Mutational analysis of a minibinder against a DUF5659 domain

A protein surface that mixes charged, polar and greasy side chains poses a chemical problem: a binder must cover the nonpolar patches without leaving buried polar groups unpartnered. The site studied here, on a DUF5659 domain-containing protein from Actinomycetes, spread such a mixture over helices, strands and loops. All structures and binding effects were computed, not measured.

Target sequence: MRIDEVAEFLLRQGVRPSIFAINTVAVSDAIVLYQEGPNRFAVFYTERGMRVDERIYDSEEEACQGLITQALEAERFARDHEAKTRGRGER

Starting sequence of the 94-residue binder: MKKMKNLKLIIYYYKKGDKDVKIIQTIEPNAKREEKIKGLKKAMEKVEEKSKKNPDAGFLIIYNYGNNVYVVHIPYSESYELLEKLLKIVEEEQ

In silico complex, binder last:
Amino acid sequence: MRIDEVAEFLLRQGVRPSIFAINTVAVSDAIVLYQEGPNRFAVFYTERGMRVDERIYDSEEEACQGLITQALEAERFARDHEAKTRGRGER
Amino acid sequence: MKKMKNLKLIIYYYKKGDKDVKIIQTIEPNAKREEKIKGLKKAMEKVEEKSKKNPDAGFLIIYNYGNNVYVVHIPYSESYELLEKLLKIVEEEQ
């Protein structure tokens, strides 16, 4: 998986756009893939301008897989939370 | 310099928190310069229109610049500013 393919792949998997970003840090509460150099890719969650749970990869393919794994988990968590909220609201 | 000769742009519109996205503008990498200019101007108009109608408007913009790919989701003012910068670059290249 390459950086120029991963965003559209995530959208096809139903991951909402607000969950992820690439090559930007001007976002809040998102999982970011940032290429810092030819062989240095960071994947992290941004919170209050801080990098949380940062992982460094030396290949584009591994960084994209890292982003995919975290973004799918975040979407699943968001859907589970919304399902619990609806269930409680119906009562 | 030929940074914008292969410009690819896709703009998705969404409401904050939604999974559903709509493509509102594309620019193909092999488009002629005039088509890229028209596409960027139309993109700026659409971003403005969607933002005026929907305060929760978000834009996911996928574009290349040189050999790098950028995927950003940004509010109206930053989206318009980005598109304006791209337009100026395309206009200046010829």

The starting binder had no reliably predicted placement on the target. Each new design was made from, and compared with, the best one so far, called the working design.

The first design carried Y70N, in the binder's fourth strand, where Tyr70 had no assignable contacts. The predicted outcome for engagement of the target was essentially no change. The complex remained unresolved, and the starting sequence was kept.

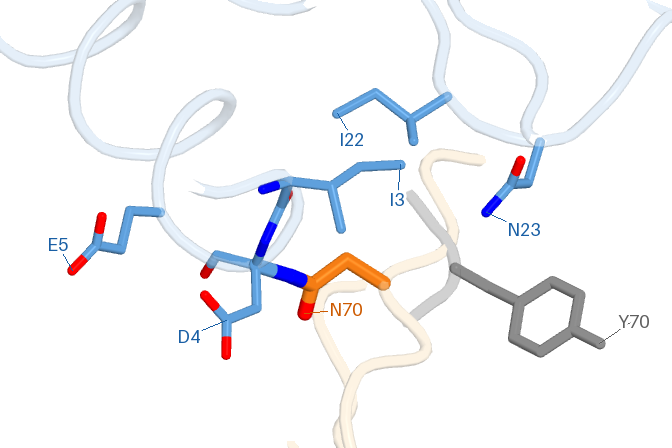
Y70N near target Ile22 and Asn23, with the old side chain gray, the new one orange and target residues blue. Here and below, any dashes link polar atoms that lie close in one sampled model; the text goes by what most predictions agree on, which may be fewer bonds.

Y12N replaced a first-strand tyrosine whose partners were likewise unknown. After this mutation, the binder showed a loss in predicted affinity. With neither version placed reliably, no contact could explain the loss, and Tyr12 stayed.

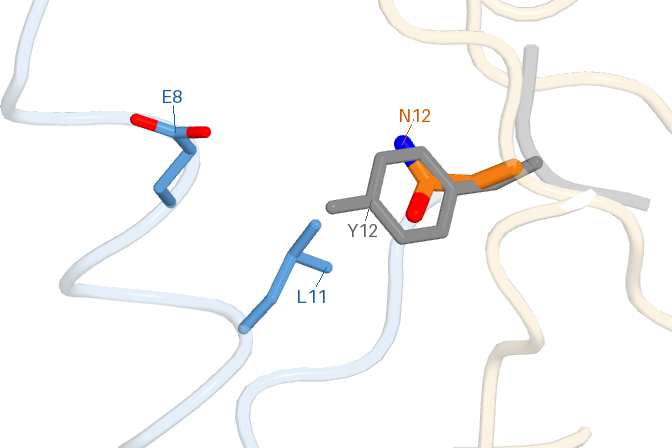
Y12N near target Glu8 and Leu11.

V69Y enlarged a fourth-strand valine, also without known partners. According to the prediction, it made the binder better at holding the target, and this became the working design. A defined complex emerged, with Tyr69 lying against target Ile3 and Asp4 and hydrogen bonding through its backbone to Asn23. The broad ring probably supplied an anchor that valine was too short to provide.

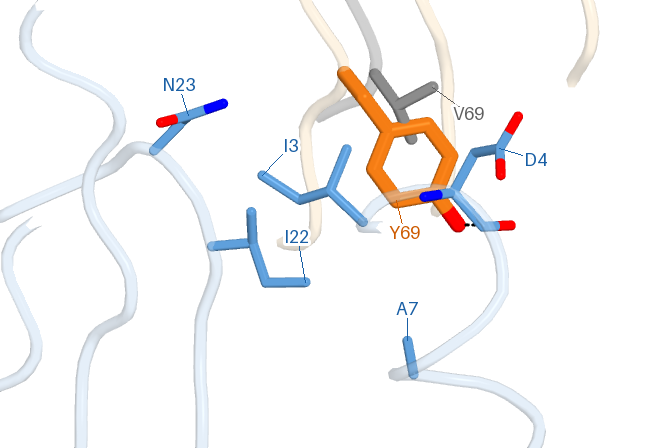
V69Y with target Ile3, Asp4 and Asn23.

Y70E altered a tyrosine that now rested on target Asn23. The computed effect on engagement was negligible, so it was not retained. Glu70 only grazed target Ile22 and Asn23, while binder Gly17 gained a backbone hydrogen bond to target Arg16 and binder Ile62 met target Glu8.

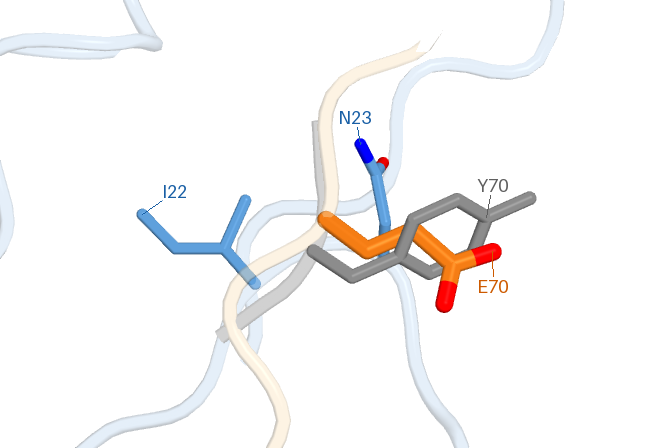
Y70E with target Ile22 and Asn23.

Y70R put the opposite charge in place of the same ring on target Asn23. Predicted affinity stayed on a par with the working design, which was kept. Arg70 scarcely reached Asn23, and contacts elsewhere were both gained and lost. Tolerance of either charge suggested that this side chain contributed little.

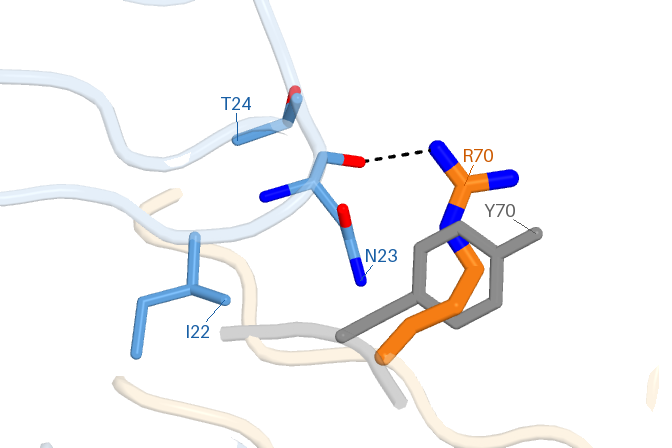
Y70R with target Ile22, Asn23 and Thr24.

Y12Q+L60V+I62T changed three strand residues. Tyr12 had hydrogen bonded to target Glu8 and covered Leu11, Leu60 had contacted target Leu11 and Pro17, and Ile62 had brushed target Ala7 and Glu8. The prediction made this binder far worse at holding the target, and it was discarded. No credible complex remained, plausibly because nonpolar cover had been stripped away, although the three effects were inseparable.

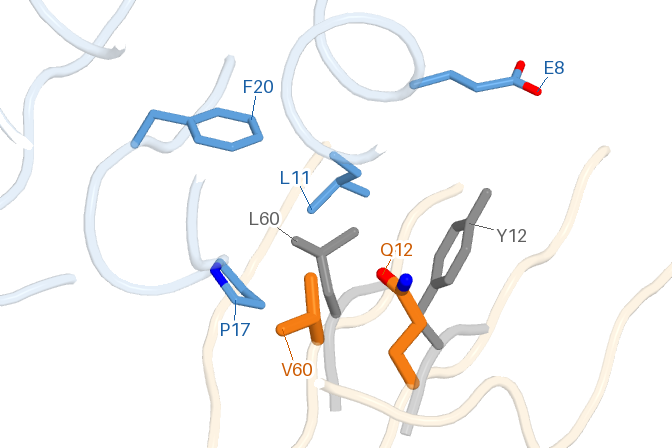
L60V and Y12Q with target Glu8, Leu11 and Pro17.

H73A shortened a fourth-strand histidine that lay against target Ser18 and Val27. The predicted outcome was a large improvement, which was carried forward. Ala73 settled on target Pro17, and binder Lys19, Val21 and Val71 gained contacts with target Gly14, Leu11 and Phe20, respectively. Lys19 also escaped the like charge of target Arg16. Removing the bulky ring apparently let the surfaces seat more closely.

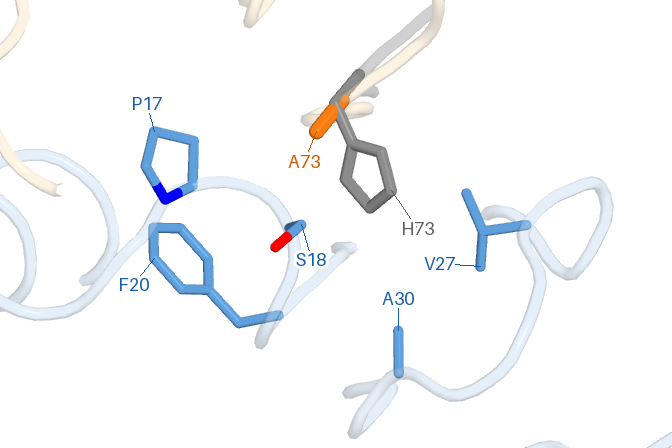
H73A with target Pro17, Ser18 and Val27.

V21N+Y69R+Y70W replaced the loop valine on target Leu11 and Pro17, the tyrosine on target Ile3, Asp4 and Ile22, and the tyrosine on target Asn23. Afterward, the binder showed a large loss in modelled affinity, and the set was dropped. Its placement became uncertain. Polar groups at two largely nonpolar contacts were a likely cause, though no mutation was tested alone.

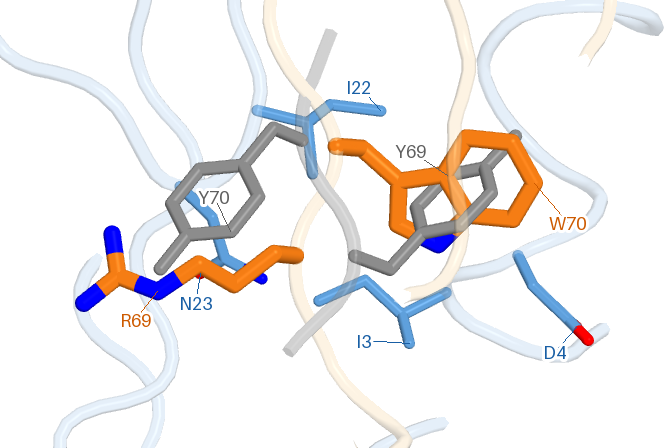
Y69R and Y70W with target Ile3, Asp4, Ile22 and Asn23.

Y14K exchanged a first-strand tyrosine that sat on target Pro17. According to the prediction, the binder became far worse at holding the target, so Tyr14 stayed. The complex lost its definition. Aromatic faces stack well on proline, and a flexible, charged lysine was presumably a poor substitute.

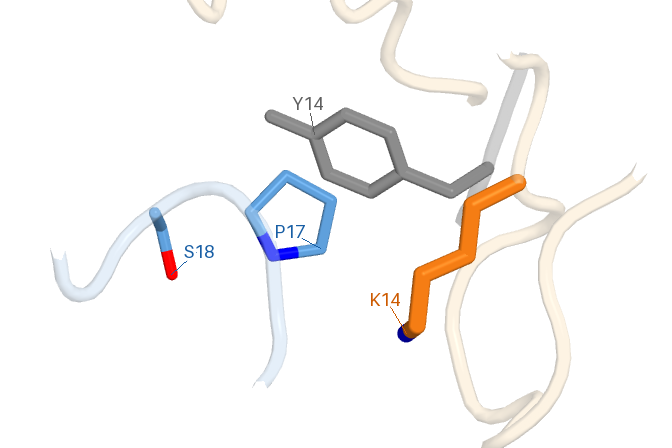
Y14K with target Pro17 and Ser18.

I10K+K19W+I62K changed two isoleucines at the fringe of target Glu8, along with a loop lysine that contacted target Gly14, Arg16 and the like-charged Arg79. The computed outcome for engagement was a large loss, and none was retained. Yet both new lysines formed salt bridges with Glu8, and Trp19 lay against both arginines. These contacts did not explain the loss, though the ion pairs may not have repaid the cost of shedding water.

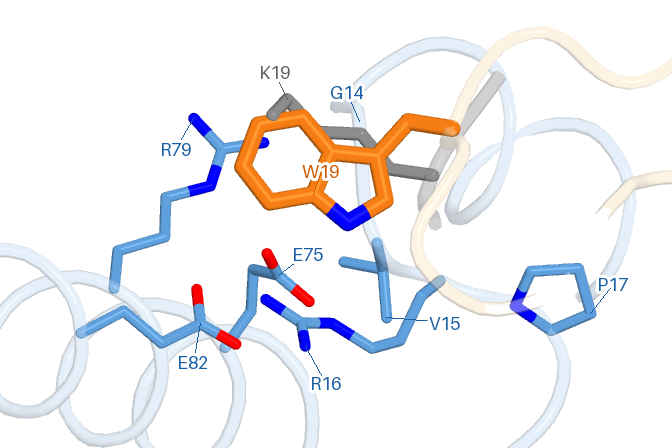
K19W with target Gly14, Arg16 and Arg79.

Y12K+Y14S+Y70M removed the rings resting on target Leu11, Pro17 and Asn23, respectively. Predicted affinity then fell far below that of the working design, which stood. No dependable complex was found. Since single mutations at binder positions 12 and 14 had already been unfavorable, these were the likelier causes.

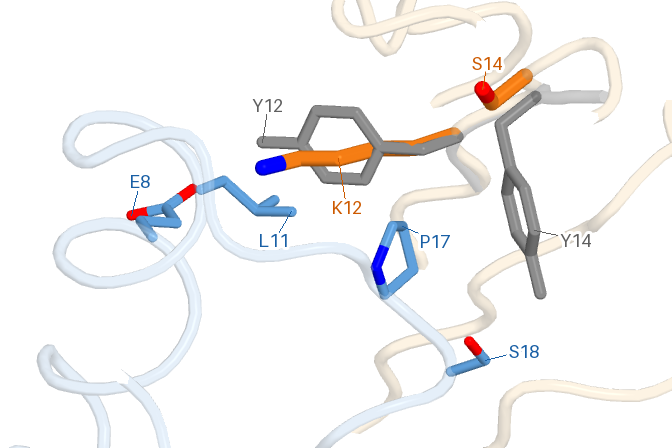
Y12K and Y14S, laid onto the earlier design's pose, with target Glu8, Leu11 and Pro17.

Y12W enlarged the ring covering target Leu11. In the prediction, it made the binder far worse at holding the target, and it was rejected. Trp12 still reached Leu11, so the contacts offered no clear explanation. With asparagine also unfavorable, the position seemed to suit tyrosine's particular size or hydroxyl group.

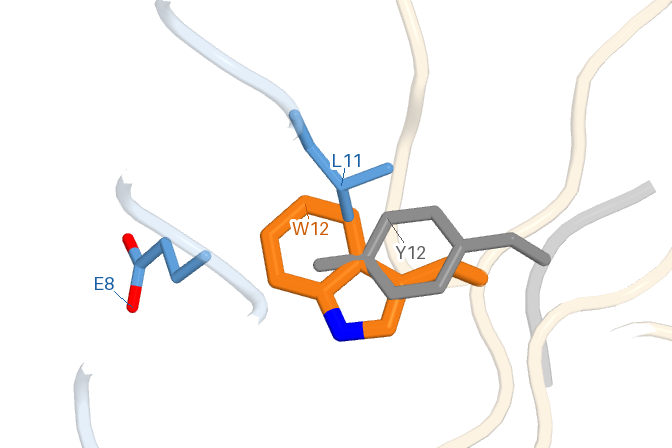
Y12W with target Glu8 and Leu11.

A73V added two methyl groups to the alanine on target Pro17. The modelled outcome was a large loss, so Ala73 stayed. Val73 only skimmed target Pro17, Phe20 and Val27, while binder Lys19 lost its packing on target Gly14 and Arg79, and binder Tyr69 left target Ile22. Like histidine, valine probably propped the surfaces apart.

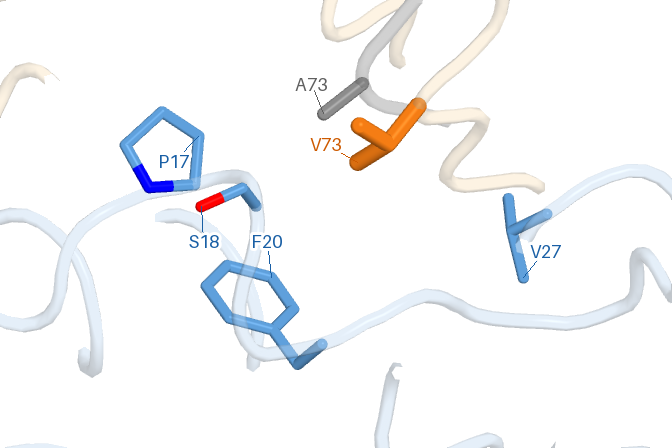
A73V with target Pro17, Phe20 and Val27.

N68R lengthened a fourth-strand asparagine that had no consistent partner on the target. After this mutation, the binder showed a gain in predicted affinity and became the working design. Arg68 lay along target Asn23 and hydrogen bonded to both it and the backbone of Gln35, although binder Lys19 no longer packed against target Arg79. Arginine's reach and multiple donors likely recruited polar groups beyond the range of asparagine.

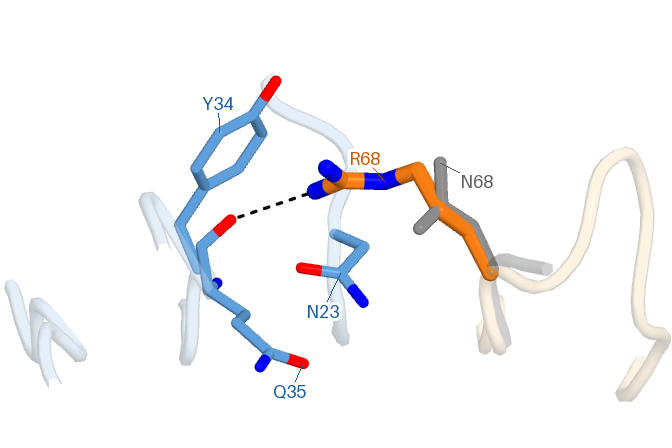
N68R with target Asn23, Tyr34 and Gln35.

G17Y+Y69H+V71M changed a loop glycine near target Arg16, the tyrosine that covered target Ile3 and hydrogen bonded to the Asp4 backbone, and a valine against target Ala7, Phe20 and Ile22. According to the prediction, the binder held the target far less well, and the set was discarded. Tyr17 only brushed target Arg16 and Glu82, His69 lacked the bond to Asp4, and Met71 traded Ala7 for target Ala21 while keeping its backbone bond to Ile22. Binder Tyr12 and Val21 also lost contacts, suggesting a disturbed fit that could not be assigned to one mutation.

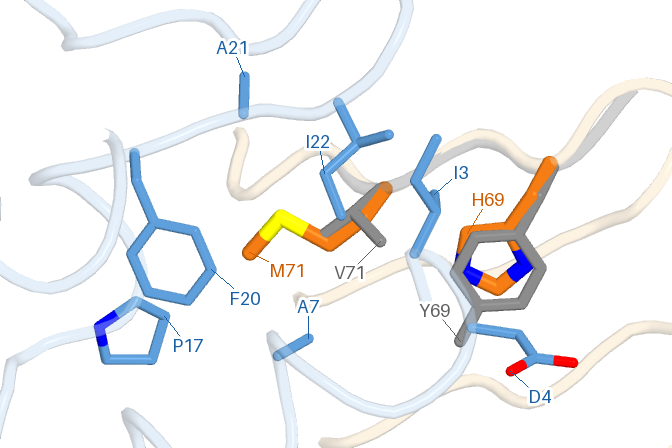
V71M and Y69H with target Ile3, Asp4, Ala7, Phe20 and Ile22.

Y14F+D18S+K19A altered the ring on target Pro17, a loop aspartate at the edge of target Arg16 and Pro17, and the lysine lying on target Gly14 and Arg16 near Arg79. The predicted outcome for engagement was an improvement, and all three were carried forward. Phe14 still covered Pro17, Ser18 remained peripheral, and Ala19 contacted Arg16. Relief of repulsion from Arg79 may have helped, but the individual contributions were not isolated.

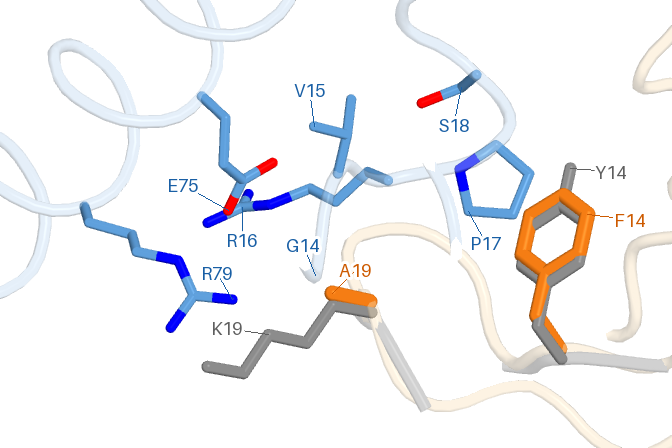
K19A and Y14F with target Arg16, Pro17 and Arg79.

V21L extended the loop valine that contacted target Leu11 and Pro17. Afterward, the binder showed a loss in computed affinity, so Val21 stayed. Leu21 kept both partners, but binder Tyr12 left Leu11, and binder Gly17 and Tyr69 lost their hydrogen bonds to target Arg16 and Asp4. The extra carbon probably crowded an already filled space.

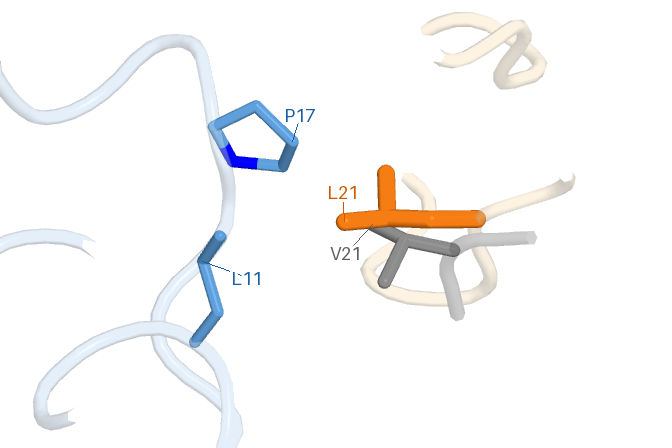
V21L with target Leu11 and Pro17.

The best design overall carried Y14F+D18S+K19A+N68R+Y69 in place of the starting residues, the last arising from V69Y, together with H73A. It was predicted to bind far better than the starting sequence, through a confidently modelled interface.

Final sequence: MKKMKNLKLIIYYFKKGSADVKIIQTIEPNAKREEKIKGLKKAMEKVEEKSKKNPDAGFLIIYNYGNRYYVVAIPYSESYELLEKLLKIVEEEQ

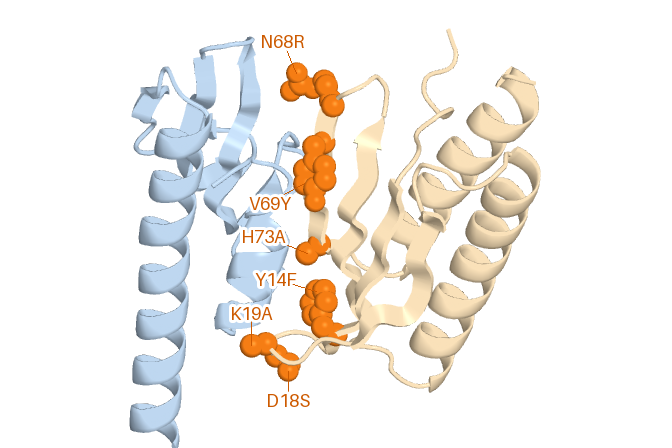
The final complex, with the target pale blue, the binder pale orange and side chains that differ from the start shown as orange spheres.

The predictions favored a closely fitted nonpolar cover over target Leu11 and Pro17, supplied by binder Tyr12, an aromatic ring at 14, a compact Val21, Leu60 and a very small residue at 73. Along the binder's fourth strand, they favored tyrosine at 69 over target Ile3 and Asp4, and a long hydrogen-bond donor at 68 reaching target Asn23 and Gln35. Binder Val71 added packing on target Ala7, Phe20 and Ile22 and a backbone bond to Ile22, whereas position 70 tolerated either charge. Near the target's arginines, small neutral residues at binder positions 18 and 19 were favored, though only as part of a combination. The changes to avoid were extra bulk at binder positions 12, 21 and 73 and polar replacements for the rings at 12 and 14, and new salt bridges to target Glu8 were no guarantee of better predicted binding.